Mutations at the interface of a nanobody designed against a ketosteroid isomerase-like protein

Target, a ketosteroid isomerase-like protein from Alphaproteobacteria: MESAEKIARDYLAAVEARDLPRAKAFLAEDMVMLFPGGKRPPSLEQLVTNSKGRYQRIGKTIEGVDLCPAGDATIAYCYGTLHGVWPDGEAFDGIRFIDRFEIRDGKIQSQWVWNDSGEHRLARGGRN

Starting nanobody (VHH): EVQLVESGGGLVQPGGSLRLSCAASGRTFSTSNMGWFRQAPGQEREFVALIRLKSGRTDYSDSAKGRFTISRDNAKNTVYLQMNSLKPEDTGVYFCAAYNWAVPGEDYWGQGTQVTVSS

Here is the predicted structure of the unmutated complex.
């Protein structure tokens, strides 16, 4: 069986590459995503559309993955920093993130996303 | 391939209740999640509630918890949103959505039904 860590890493890589057919292969048919601000995108296409509104380019540097058994599932906490380019062309790095994946039978059942992008956006605008 | 028809919207006073319905037709076996999103004027569409069709498990936005209940009638391919204790901030167009993450294609949406809560 592929490890939960490899599944989470490969999924994130596929999404970053915008290889949506490959990314979809990791997802349970009824998976649920929870994104900052309480958003629950219903498709990867909507997730990409939302991302284009926030970033010109976005990538993840994964610094580690912690695994927690949860019955017949494994929880994978991927953490690190985001880097990329803002819509105005300014480069950024150092936005911290945590993605929590619930993985069962080789498929992602849910994903919860946290990041401090809001703090970095406030620093760029001087306010919000 | 999947068509969604919402009904049950309307005008109601604060504190009132409404029950929205979403009838699905077509290739409904291709969907595994159904849910409700809403959009107020000048705002982005926001999540309200979802139900995983196989398990019956539900999920709610913070604003919906404790006031709204999503449910299903598998025999009729219909999902309901019972909305109680309605507030003016619940005003908006409520869209039904159906989707399956593992199937190539798209999420499906209804035309929306207007909910207006006015004092």
């Amino acid at each position: 069986m592929e490890s939960a860590e490899k599944i989470a890493r490969d999924y994130l890589a596929a999404v970053e590459a915008r290889d949506l057919p490959r990314a979809k292969a990791f997802l349970a048919e009824d998976m649920v995503m929870l994104f900052p601000g309480g958003k629950r995108p219903p498709s990867l296409e909507q997730l990409v559309t939302n991302s284009k509104g926030r970033y010109q380019r976005i990538g993840k540097t994964i610094e580690g993955v912690d695994l927690c058994p949860a019955g017949d599932a494994t929880i994978a906490y991927c953490y690190g920093t985001l880097h990329g380019v803002w819509p105005d062309g300014e480069a950024f790095d150092g936005i911290r993130f945590i993605d929590r994946f619930e993985i069962r039978d080789g498929k992602i059942q849910s994903q919860w996303v946290w990041n401090d992008s809001g703090e970095h956006r406030l620093a760029r605008g001087g306010r919000n | 391939e999947v068509q969604l028809v919402e009904s049950g919207g309307g005008l109601v006073q604060p504190g009132g209740s409404l029950r929205l319905s979403c009838a699905a037709s077509g290739r409904t076996f291709s969907t595994s999640n159904m849910g409700w999103f809403r959009q107020a004027p000048g705002q982005e569409r926001e999540f309200v509630a979802l139900i995983r069709l196989k398990s019956g498990r539900t999920d709610y936005s913070d604003s919906a918890k404790g006031r709204f209940t999503i449910s299903r009638d598998n025999a009729k391919n219909t999902v309901y949103l019972q909305m109680n204790s309605l507030k003016p901030e619940d005003t908006g167009v409520y869209f039904c959505a159906a989707y399956n993450w593992a199937v190539p294609g798209e999420d499906y949406w209804g035309q929306g039904t207007q909910v207006t809560v006015s004092s």

The site comprised two target loops, L27–M31 and G38–S43, with adjoining strand and helix residues. It presented the acidic pair E29 and D30, exposed backbone groups, the basic R40 and the nonpolar ring of P42. Numbering is sequential along each chain and follows no antibody scheme. All structures and binding outcomes were computed rather than measured, and are at best plausible estimates.

In the starting model, binder S32 and N33 (CDR1), R52 and K54 (CDR2), and N100, W101 and A102 (CDR3) gathered around the acidic loop. Binder Y99 (CDR3) and framework residues F37 and W109 rested against target P42, while binder F47 and D59 met target R40. Each design was made from the running best, initially the starting nanobody, and compared with it.

The N33→F variant's predicted affinity for the target decreased sharply. Binder N33 had lain against target D30 and hydrogen-bonded to the backbone of D30 and M31. Phenylalanine is larger and cannot form these bonds, which may explain why no reliable complex was obtained. The mutation was dropped.

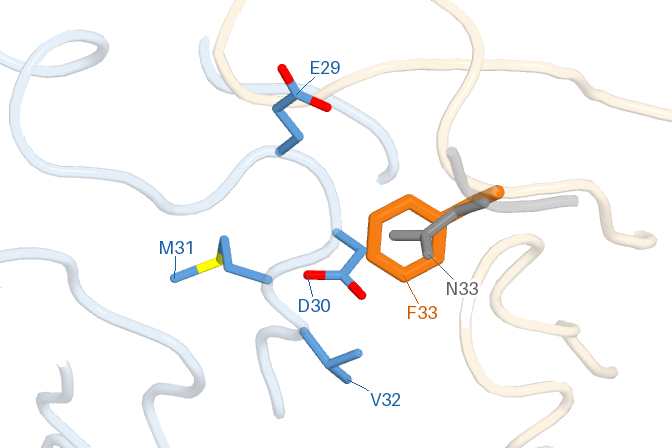
Binder N33→F, with the old side chain in gray, the new one in orange, and target E29, D30, M31 and V32 in blue. The close-ups each come from a single predicted structure, whose polar contacts are dashed; the text counts only contacts that most of the models share.

For S32→L, the predicted call was no difference. Binder S32 had touched target E29 and D30 and hydrogen-bonded to E29, whereas leucine found no lasting contact. Target E29 also lost its salt bridge with binder K54 and its hydrogen bond with binder N100. The contacts did not explain why these losses were tolerated, and serine was retained.

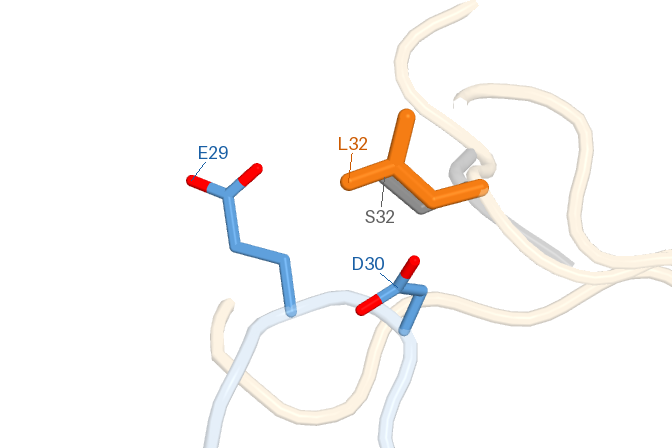
Binder S32→L beside target E29 and D30.

Modelled affinity after N33→R stood far below that of the running best. The nanobody could no longer be placed with confidence. Arginine can donate hydrogen bonds, but its donors lie at the end of a much longer side chain and probably could not meet the target D30–M31 backbone as the short amide had.

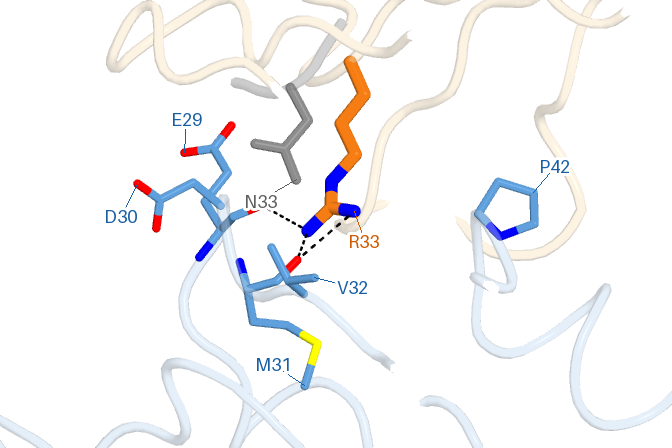
Binder N33→R with target E29 to V32 and P42.

The S32→T variant's expected affinity decreased. Threonine still touched target E29 and D30, with a hydrogen bond to the E29 backbone, but binder N100 lost both its hydrogen bond and its packing with E29. The added methyl group may have disturbed the way CDR1 and CDR3 shared this glutamate. Serine again stayed.

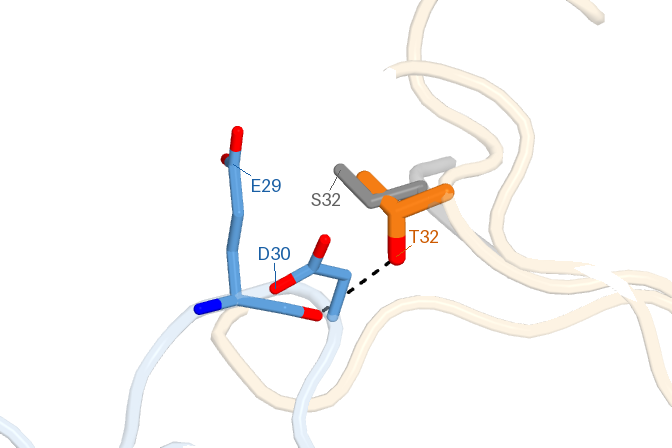
Binder S32→T beside target E29 and D30.

For N33→A, the computed call was much worse. No dependable binding arrangement emerged. Alanine is too small to crowd the site, so bulk alone could not account for the sensitivity of this CDR1 position. Loss of the amide's hydrogen bonds to the target backbone was the likelier common cause.

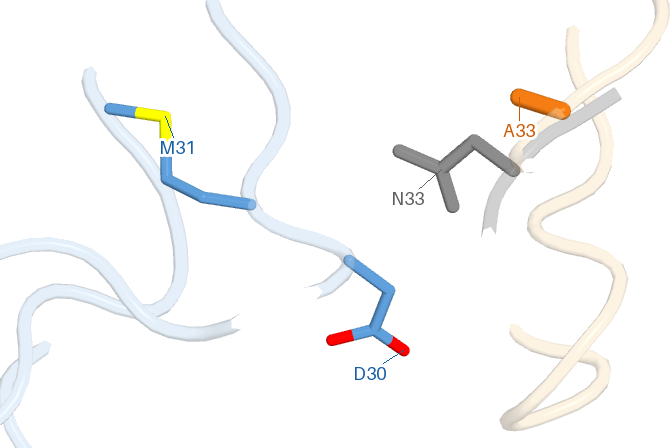
Binder N33→A beside target D30 and M31.

Predicted affinity after N33→Y fell well below that of the running best. The position of the nanobody was again uncertain. A hydroxyl at the tip of a rigid ring was apparently no substitute for the compact amide that had bonded to target D30 and M31. The starting nanobody remained the running best.

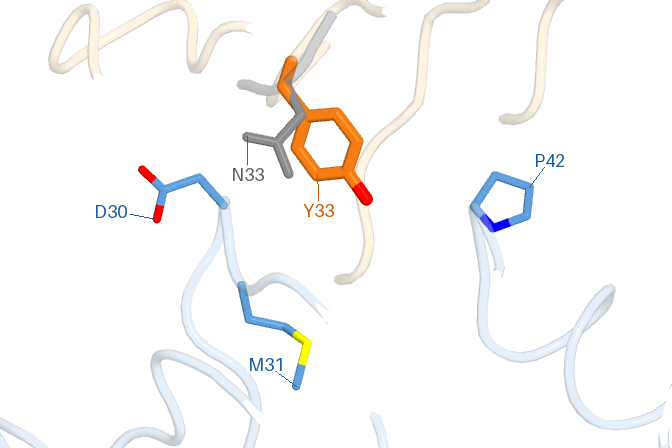
Binder N33→Y with target D30, M31 and P42.

The W101→Q variant's modelled affinity increased. Binder W101, in CDR3, had spread across both target loops, touching L27, E29, M31, M33 and P41 through L44. Glutamine kept the packing against L27 and M31, the main-chain hydrogen bond with E29 and the bond to the M31 backbone. It added a hydrogen bond to the backbone of target P42, and another, involving backbone, to target K24. Binder P104 also reached K24, although binder N100 lost its hydrogen bond to target E29. A slim amide seemed to suit the exposed peptide groups between the loops better than a broad indole ring. Q101 was carried forward.

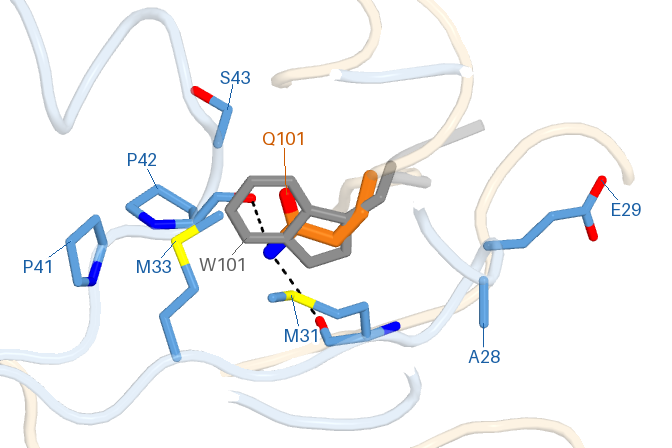
Binder W101→Q among target A28, E29, M31, M33 and P41 to S43.

For Y99→K, the prediction was much worse. The ring of binder Y99 had lain against target P42, and with lysine no credible complex formed in the model. Aromatic faces pair favorably with proline rings, and a flexible, charged chain presumably offered no equivalent surface. Tyrosine was kept.

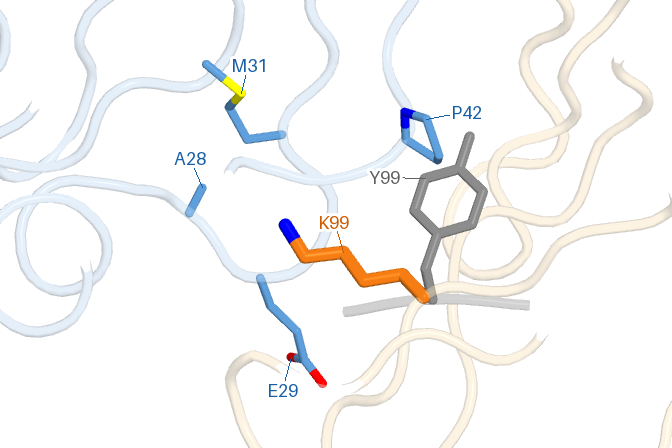
Binder Y99→K with target A28, E29, M31 and P42.

Expected affinity after G105→S stood below that of the running best. Binder G105, in CDR3, had only grazed target E45. Serine instead brushed target K24, and binder V103 gained a backbone hydrogen bond to that lysine. These contacts did not account for the decline. Glycine, which was retained, may have allowed a loop shape less accessible to other residues.

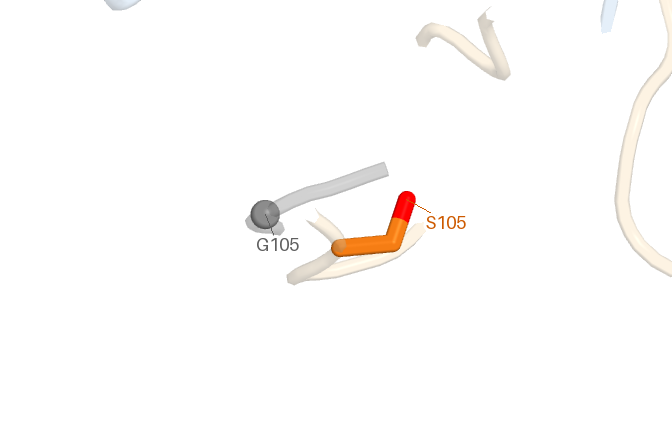
Binder G105→S, with no target residue near enough to be drawn.

With Q101→E and D107→Q together, predicted affinity decreased greatly. Binder D107, in CDR3, had hydrogen-bonded to target S43 while lying near the like-charged E45, and binder Q101 had bonded to the backbone of both target loops. The variant could not be positioned reliably. Glutamate lacks the amide's hydrogen-bond donor and would bring negative charge close to the acidic loop, making it a plausible cause, but the two mutations were not separated. Neither was kept.

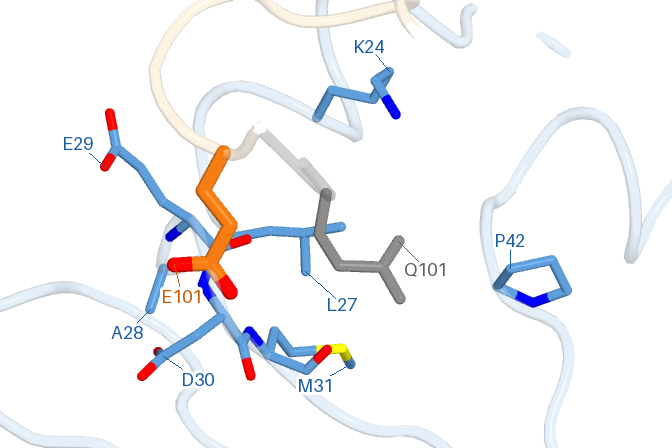
Binder Q101→E, with the variant laid onto the earlier design's pose, near target K24, L27 to M31 and P42.

For S32→R with Y99→W, the computed call was better. Binder R32 still lay against target E29 and D30, and exchanged serine's hydrogen bond for a salt bridge with E29. Binder W99 preserved the packing against target P42 and added a hydrogen bond to its backbone. Elsewhere, binder N100 recovered its bond to target E29, and binder R52 lost contact with target D30. Both a positive charge beside the acidic loop and a larger ring bearing an NH donor made chemical sense, but neither could be credited alone. Both joined Q101 in the running best.

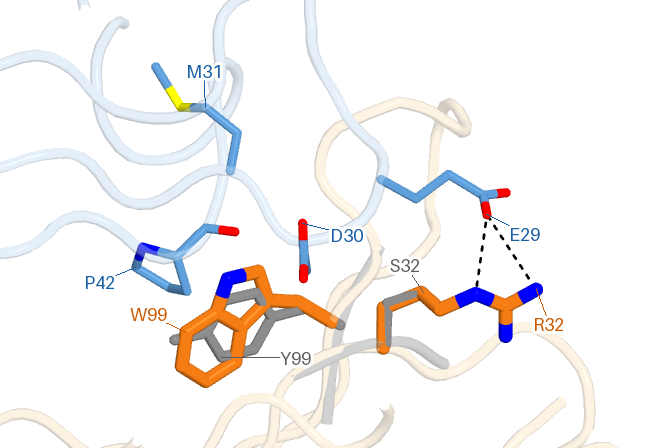
Binder S32→R and Y99→W with target E29, D30, M31 and P42.

Modelled affinity after A102→V was lower than that of the running best. Binder A102, in CDR3, had touched target E29, and valine also reached L27. Binder T31 gained a hydrogen bond to target E29, and binder R52 returned to target D30 and bonded to its backbone. However, binder R32 lost its salt bridge and its packing against the acidic pair. The branched side chain may have rearranged this crowded region at a cost that the new contacts did not repay. Alanine stayed.

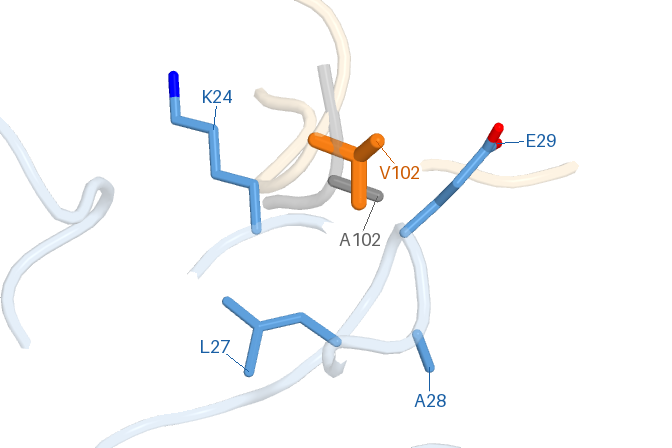
Binder A102→V with target K24, L27, A28 and E29.

The D107→A variant's predicted affinity increased. Binder D107 had touched and hydrogen-bonded to target S43, but had held its carboxylate near that of target E45. Alanine rested against target P42 instead, and binder Q101 lost its backbone hydrogen bond to target K24. Relief of charge repulsion, together with a small nonpolar contact, probably outweighed the lost bonds. A107 was added to the running best.

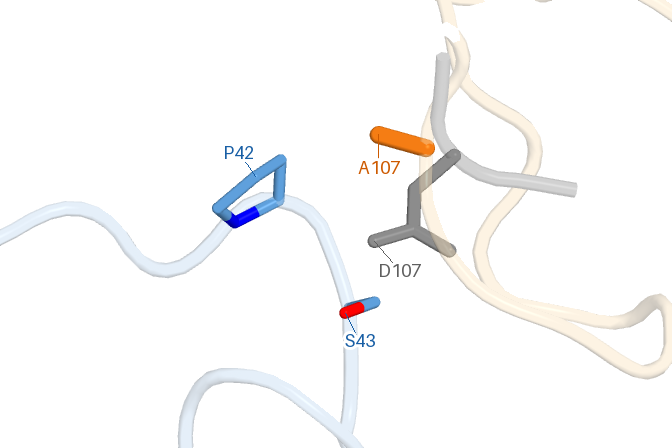
Binder D107→A beside target P42 and S43.

For D59→Y with G105→R, the predicted call was far worse. Binder D59, in CDR2, had formed a salt bridge with target R40, and binder G105 by then made backbone hydrogen bonds to target K24 and E45. The variant gave no trustworthy complex. Loss of the charge pair, replacement of the flexible glycine, or both could have been responsible, and both mutations were discarded.

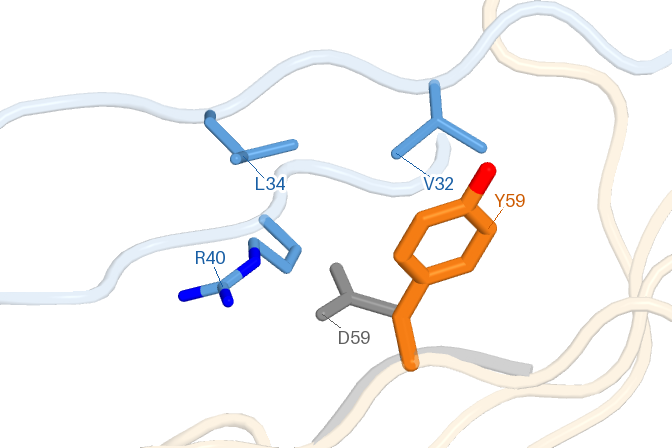
Binder D59→Y, with the variant laid onto the earlier design's pose, near target V32, L34 and R40.

Computed affinity after W99→Q stood far below that of the running best. Binder W99 had covered target P42, and without it the binding orientation was unresolved. Glutamine can donate a hydrogen bond, as tryptophan can, but has no ring. Together with the lysine result, this suggested that an aromatic face was the important feature at binder position 99.

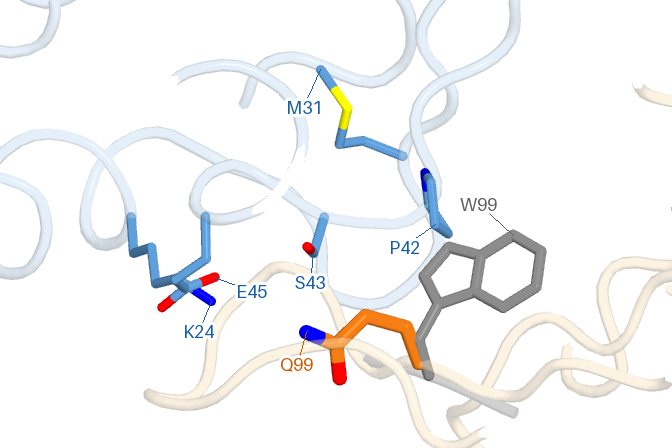
Binder W99→Q with target K24, M31, P42, S43 and E45.

The A107→W variant's expected affinity decreased steeply. Tryptophan touched target P42, as alanine had, but binder F37 and W109 both lost that proline, and binder N100 lost its hydrogen bond to target E29. Binder R57 gained a salt bridge with target E102 while approaching the like-charged target R104. The large ring seemed to have displaced the framework from P42 and shifted the nanobody. Alanine was retained.

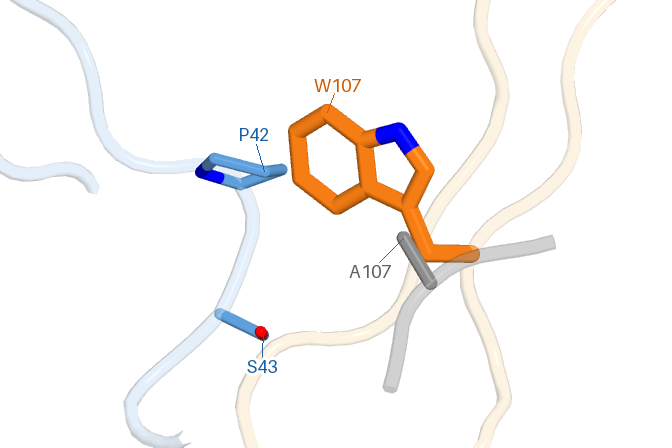
Binder A107→W beside target P42 and S43.

For N33→Y with A102→M, the modelled call was much worse. Binder N33 had bonded to the target D30–M31 backbone, and binder A102 had touched target E29, whereas the variant had no well-defined placement. N33→Y had been similarly damaging alone in the starting nanobody and was probably sufficient here, leaving the effect of methionine unknown. Neither mutation was adopted.

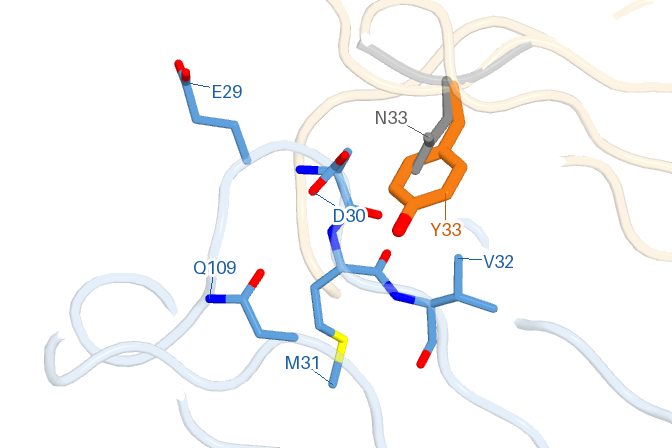
Binder N33→Y, with the variant laid onto the earlier design's pose, near target E29 to V32 and Q109.

The best design overall carried S32→R, Y99→W, W101→Q and D107→A. It was predicted to bind far better than the starting nanobody, and its interface was modelled with confidence.

Final sequence: EVQLVESGGGLVQPGGSLRLSCAASGRTFSTRNMGWFRQAPGQEREFVALIRLKSGRTDYSDSAKGRFTISRDNAKNTVYLQMNSLKPEDTGVYFCAAWNQAVPGEAYWGQGTQVTVSS

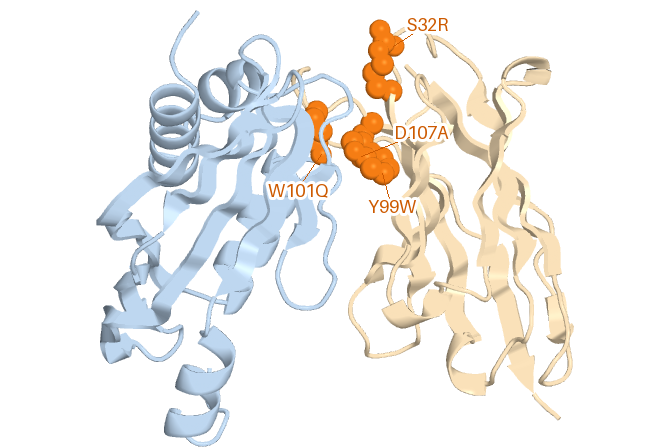
The final complex, with the target in pale blue, the binder in pale orange and the side chains that differ from the start as orange spheres.

Taken together, the predictions favored a binder that met the target's exposed loop backbone with neutral amides. Binder N33 bonded to target D30 and M31 and tolerated none of the replacements tried. Binder Q101 linked the loops, reaching the backbone of target M31 and P41 in the final model, and was preferred to tryptophan despite touching less of the target. Around target P42, the predictions favored an aromatic residue at binder position 99 and a small, uncharged one at 107, leaving room for framework F37 and W109. Complementary charges completed the modelled interface, pairing binder R32, E44 and D59 with target E29, K39 and R40, respectively, although R32 was introduced only alongside W99 and none of these pairs was tested in isolation.

The predictions disfavored replacing binder N33, removing the ring at 99, and placing either an acid or a bulky ring at 107. Smaller penalties followed the branched residues threonine at 32 and valine at 102, and the exchange of glycine for serine at 105. Added contacts were not enough in themselves, and the favored side chains were those that matched the local chemistry while leaving the main contacts with target E29 and P42 in place.